# Designing a minibinder against a DUF4143 domain-containing protein

The target is a bacterial DUF4143 domain-containing protein.

Target sequence: MENIAKITMVFNSLPGQLARENKKFVYQLVRNGARAKEYEDAIQWLIGSGLVYQVKRITKPGIPLTAYDDLSAFKLFSLDVGLLRRMLRLSSFAYAEGNRLFTEFKGAITENYILQSLVTQFKDIPYYWSSGNTAELDFIVQYKNEIIPIEVKYDENVKSRSLTIYNQKYQPKIRIRYSLKNLQFKDGLLNIPHFMSDYTTDLIKKLL

Starting binder sequence: MRHLTPEERKLQKKYSLLIKIMLYQAGLSEDEIQQAVQEFEDSGDPSYEAAERIIDRYIEEYRRRQ

Predicted starting complex, target first:
């Protein structure tokens, strides 16, 4: 049974969820004192409707990725960045915080944009990767028999400690960085400018 | 009114839910929300743009009455 009040509360929490650095979904941002049992059905309605994407955590890459997911940790993203921006403009928190929320949301909007692009190109919804509290990558995708780590950078600083850590541990054939820099492939790192994200699988195909 | 494909029906259900969420958040009554959803479904246009136009119009009209 649909509960519009709970569904609306989860949906309206997305700007706040995505403004945080790690973006792991937390029930406290839906309502102070909230528990998973109260909102899990509302979350499933949103996922099933297609208004949000659930990006689940994995701790190590393996095929199939579903064998390695962590069911207790996930992020929720909006269907698209236009909807996320609309939610931001309607939030009283966003109006009160002005420049600070705009700055914090630039990364979230960029990640949501990349996610939208990836879901049209890959068989499964991407996962995210984390190694305890030390490293986290925005997305993990599978292309044929390859597991490809992805990080999204939204500013001029393109350094990524997490991609370096992942590369040292798992030695993927390709690792992807979306950034403001021009298209380049060097030493296993495929840098893709954000506006070329819809060509990701085409670019991977040419390199494998 | 044309028949919707199965994929278009999925879009219609998706954006009908979006209409409910957005209008509920704005404070519209259950009757007003149901009216907006019915208008969207009757239009035969399951697009996000069609839903957005309805959401915007209903919110604007509601705010004028405040």

All structures and binding effects described here are computed predictions, not measurements.

## The face of binder helix 1

What impact do K14W and M22Q together have on binding strength? Predicted strength decreases sharply, and the starting sequence remains the working design. Binder Lys14 rests against target Gly50 and Leu51, while binder Met22 grazes target Phe11, Leu83, Arg86 and Leu90. The variant cannot be placed reliably on the target. A bulky ring at 14 or a polar amide at 22 could be responsible.

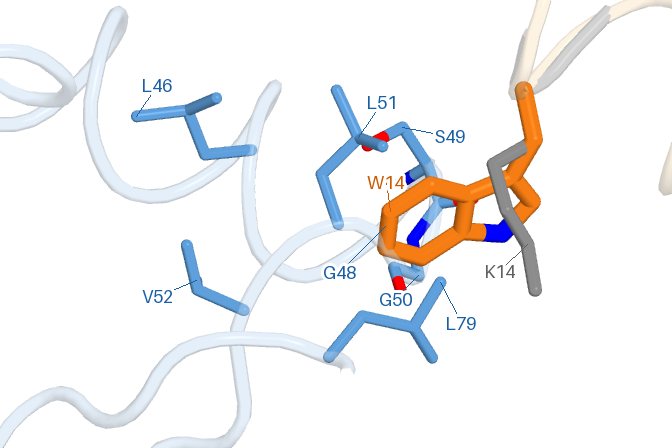
K14W is overlaid on the earlier design's pose near target Gly50 and Leu51, with the old side chain gray, the new one orange and target residues blue. Dashes in these pictures mark polar contacts in a single prediction; only those that persist from model to model count as bonds in the text.

Does pairing I21W with Q25H leave binding unchanged? No, predicted binding goes down steeply, and neither change is kept. Binder Ile21 nestles against target Ile7, Thr8 and Phe11, and binder Gln25 meets target Asn12. No dependable bound structure emerges. Tryptophan may be too large to fit against this target helix, though histidine could also contribute.

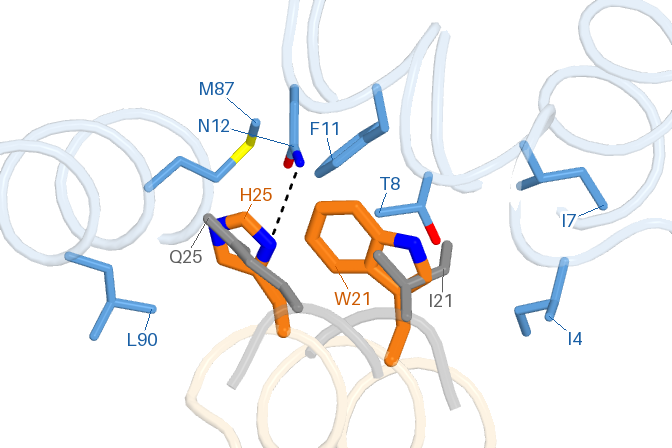
I21W and Q25H are shown with target Ile7, Thr8, Phe11 and Asn12.

In what direction, if any, would I21F with Q25S move binding? Far downward, in the prediction, so this pair is dropped too. The same contacts are at stake, and again the binder's placement is uncertain. Both pairs put an aromatic ring at 21, which suggests crowding, but both also remove binder Gln25.

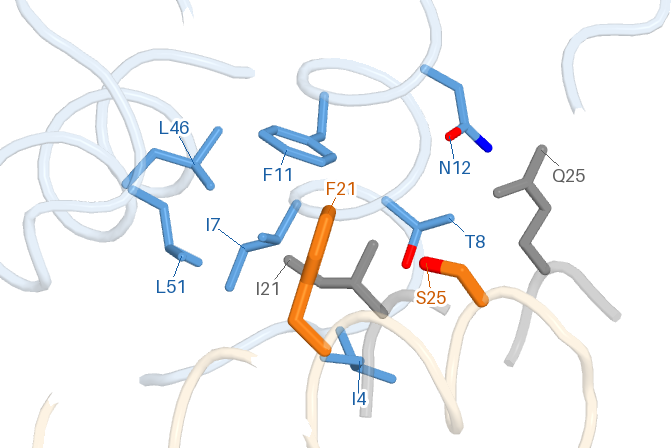
I21F and Q25S appear beside target Ile7, Thr8, Phe11 and Asn12.

Does M22W leave the target bound more firmly than the working design does? Yes, the predicted hold is firmer, and the change is carried forward. Where methionine only brushes the surface, tryptophan settles against target Phe11, Leu83 and Arg86. Its broad ring probably fills space that the slimmer side chain leaves open.

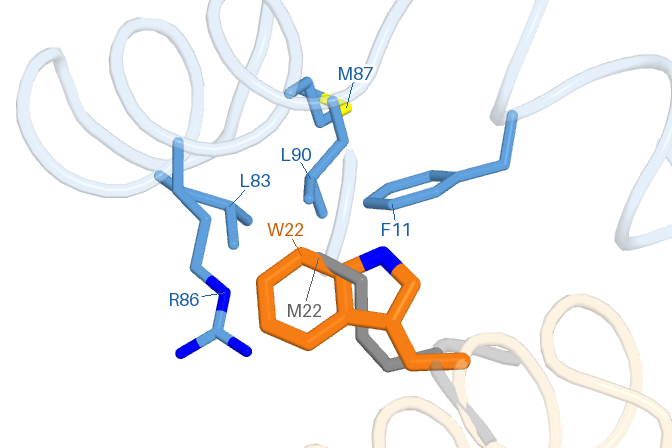
M22W is shown with target Phe11, Leu83 and Arg86.

## Around target Ile4 and Ser49

Does the variant with E7A and I33Y bind more tightly than the working design? Yes, it is predicted to bind more tightly, and both changes stay. Binder position 7, on helix 1, makes no lasting target contact before or after. On helix 2, binder Tyr33 reaches target Ile4, whereas the isoleucine it replaces has no steady partner. Binder Leu17 also picks up target Ile7, and binder Lys20 meets target Glu2. Tyrosine's longer reach is a plausible cause, but neither change is tested alone.

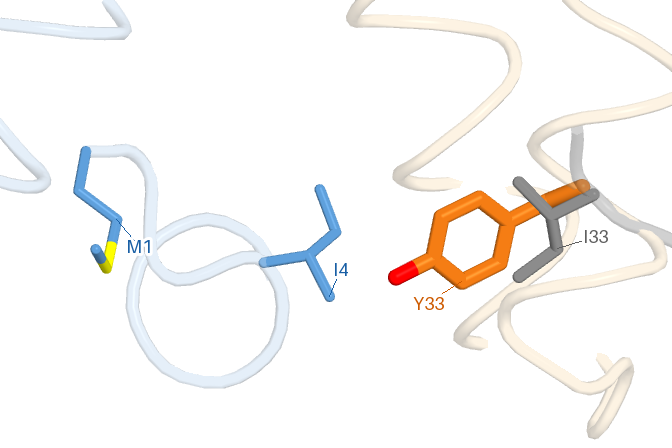
I33Y appears with target Met1 and Ile4.

How does L17H affect binding strength? Computed strength decreases greatly, so leucine stays. On helix 1, binder Leu17 lies against target Ile7 and Leu51; histidine meets target Trp45 and Ser49 instead. Binder Lys14 loses target Ser49 and Leu51, and binder Leu18 also loses that leucine, although binder Gln25 gains target Thr8. The polar ring seems to unsettle the hydrophobic cluster around target Leu51.

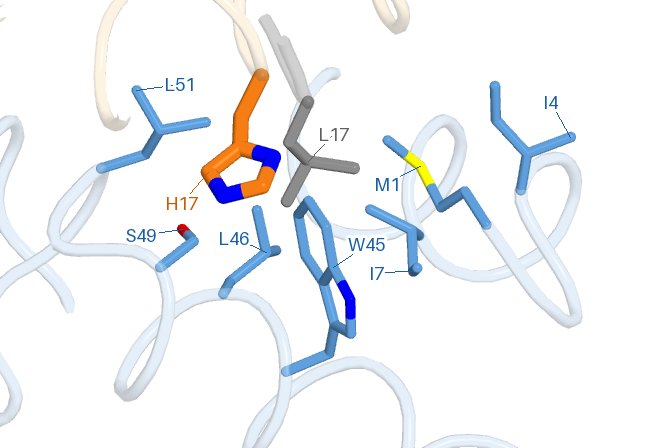
L17H is shown among target Ile7, Trp45, Ser49 and Leu51.

Is binding unchanged by K14R? No, modelled binding goes up, and arginine joins the working design. By now binder Lys14 touches target Ser49, Gly50, Leu51 and Leu79. Arginine keeps these contacts and adds a hydrogen bond to the backbone of target Ser49. Its flexible stem likely preserves the packing while its guanidinium tip anchors the end of that target helix.

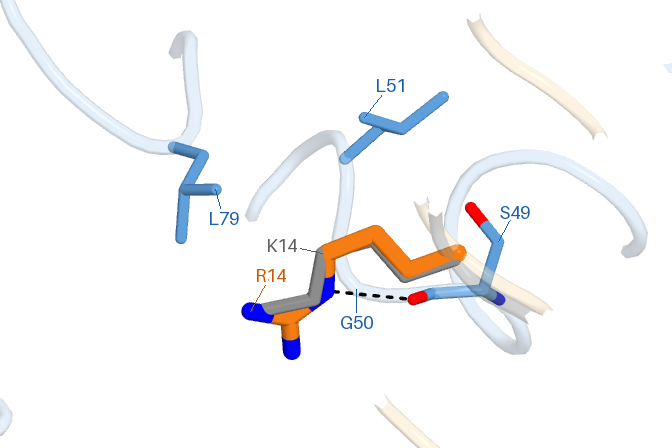
K14R appears beside target Ser49, Gly50, Leu51 and Leu79.

## The hydrophobic core and its surroundings

Which way, if any, would Q25A move binding? Neither way: predicted binding stays about level, and the working design keeps glutamine. Binder Gln25 now only skims target Thr8, Asn12 and Leu90, and alanine still skims the first two. The amide apparently contributes little here.

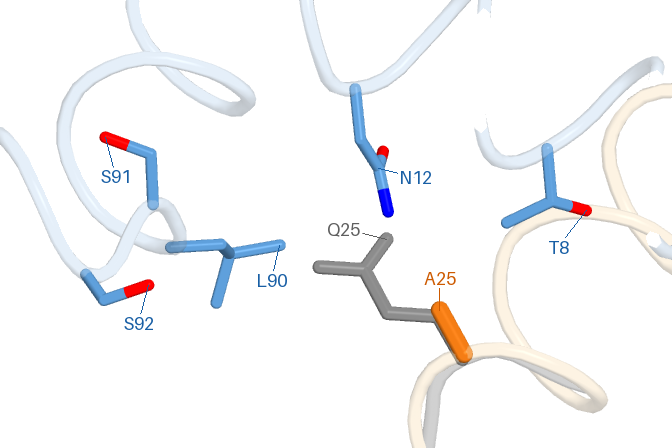
Q25A is shown with target Thr8, Asn12 and Leu90.

Would L18E leave the target held more firmly? No, far less firmly by prediction, and the change is discarded. Binder Leu18, on helix 1, sits against target Phe11 and Leu51. Glutamate keeps only the latter and brings its negative charge close to target Asp80. Binder Trp22 loses target Leu83, while contacts around target Ser49 and Gly50 rearrange. Charge repulsion probably compounds the loss of hydrophobic packing.

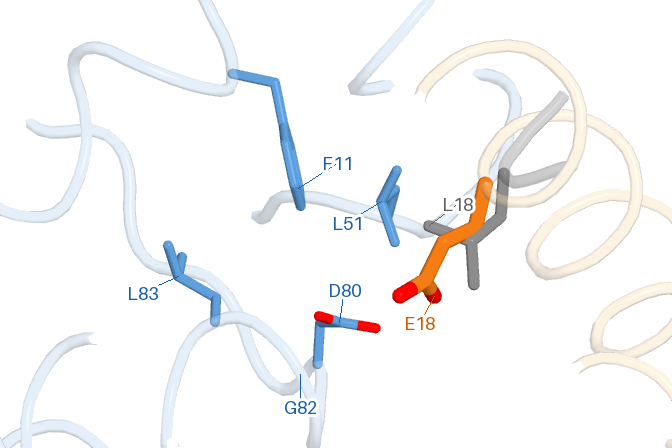
L18E appears with target Phe11, Leu51, Asp80 and Leu83.

Does the I21V variant bind more tightly than the working design? No, computed binding is essentially unchanged, and isoleucine remains. Valine keeps target Thr8 and Phe11 but no longer reaches target Ile7, while binder Tyr15 gains target Leu79. The site seems to tolerate a slightly smaller branched side chain.

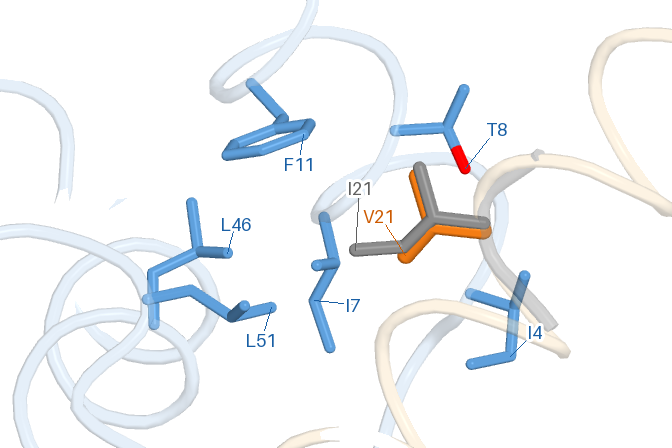
I21V is shown against target Ile7, Thr8 and Phe11.

What does Q35A do to binding strength? Predicted strength is largely unaffected, and the change is not adopted. Neither glutamine nor alanine at this helix 2 position makes steady contact with the target, which probably explains the result.

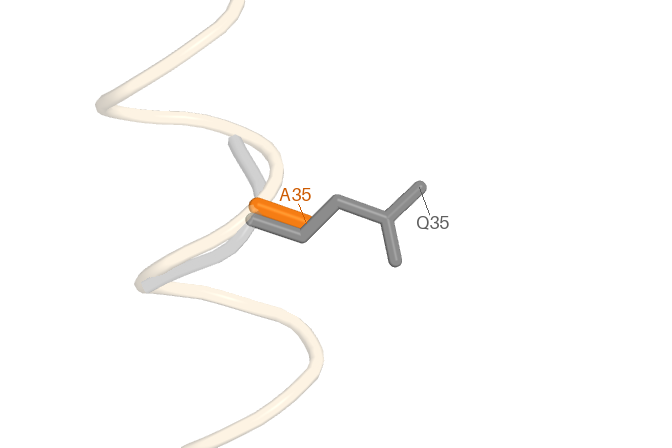
Q35A is shown with no target residue near enough to draw.

Does L18M leave binding as it is? No, modelled binding goes down, so leucine is retained. Methionine touches target Leu51 but loses target Phe11, and binder Tyr48 parts from target Leu83. Being hydrophobic appears insufficient here; leucine's branched shape may be what spans both partners.

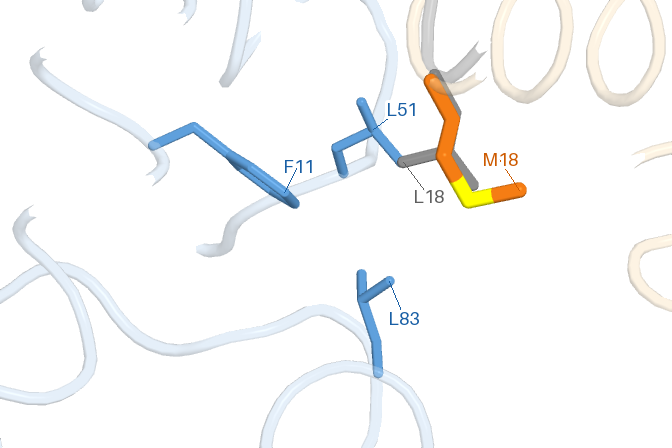
L18M appears among target Phe11, Leu51 and Leu83.

In which direction, if any, does L17F shift binding? Downward, according to the prediction, and the working design stands. Phenylalanine keeps target Ile7 but trades target Leu51 for Trp45 and Ser49. Both rings tried at binder position 17 lose target Leu51, suggesting that this contact matters. Phenylalanine may cost less than histidine because it is nonpolar and retains target Ile7.

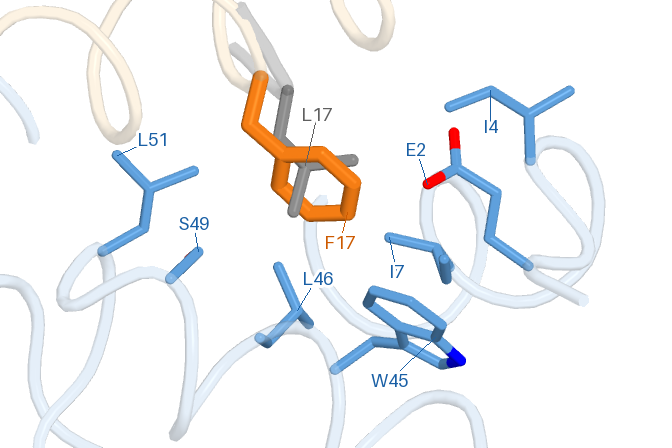
L17F is shown with target Ile7, Trp45, Ser49 and Leu51.

Is the target bound more firmly with L18F? No, it is expected to be bound much less firmly, and leucine again stays. The ring touches target Leu51 and Leu83 but misses target Phe11. Binder Trp22 loses target Leu83, while binder Leu17 gains target Leu46 and Ser49. The larger side chain may disturb its neighbours' fit, and like glutamate and methionine it gives up the link to target Phe11.

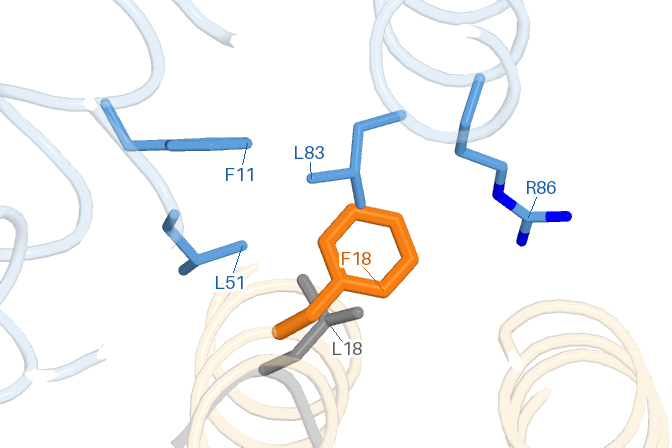
L18F appears beside target Phe11, Leu51, Leu83 and Arg86.

## Binder helix 3 and target Arg86

Does the E52I variant grip the target more tightly than the working design? No, predicted binding is about the same, so glutamate is kept. Binder Glu52 forms a salt bridge with target Arg86, whereas isoleucine simply leans on that residue. Target Leu83 gains binder Leu18 and loses binder Tyr48. The new packing may offset the lost bridge, especially as binder Asp56 also pairs with this arginine.

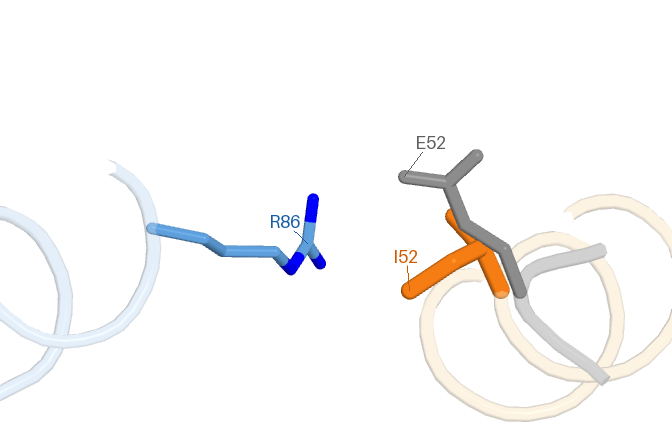
E52I is shown with target Arg86.

## The whole interface

The best design overall carries E7A, K14R, M22W and I33Y. It is predicted to bind far better than the starting design, and its interface is modelled with confidence.

Final binder sequence: MRHLTPAERKLQKRYSLLIKIWLYQAGLSEDEYQQAVQEFEDSGDPSYEAAERIIDRYIEEYRRRQ

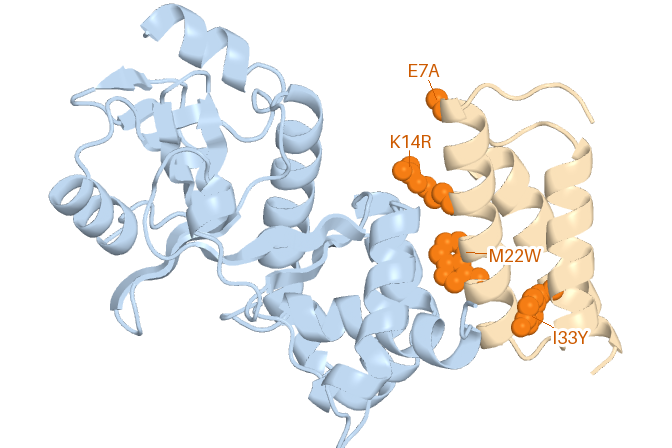
The final complex has the target in pale blue and the binder in pale orange, with orange spheres marking side chains that differ from the start.

The predictions favor a closely fitted hydrophobic face on binder helix 1. That means leucines at 17 and 18 against target Ile7, Phe11 and Leu51, isoleucine or valine at 21, and tryptophan at 22 against target Phe11, Leu83 and Arg86.

Around this core, they favor arginine at binder position 14 to bond with the backbone of target Ser49, and probably tyrosine at 33, tested only alongside E7A. Binder Lys20 pairs with target Glu2, binder Tyr24 covers target Ile4, Ala5 and Thr8, and binder Tyr48 and Asp56 meet target Leu83 and Arg86 respectively, though none of these is varied. Binder position 52 accepts glutamate or isoleucine, and 25 and 35 accept alanine.

The changes to avoid, on these predictions, are rings at binder positions 17 and 18 and a negative charge or methionine at 18. Aromatic residues at 21, tryptophan at 14 and glutamine at 22 are also suspect, although the evidence against them comes only from paired changes.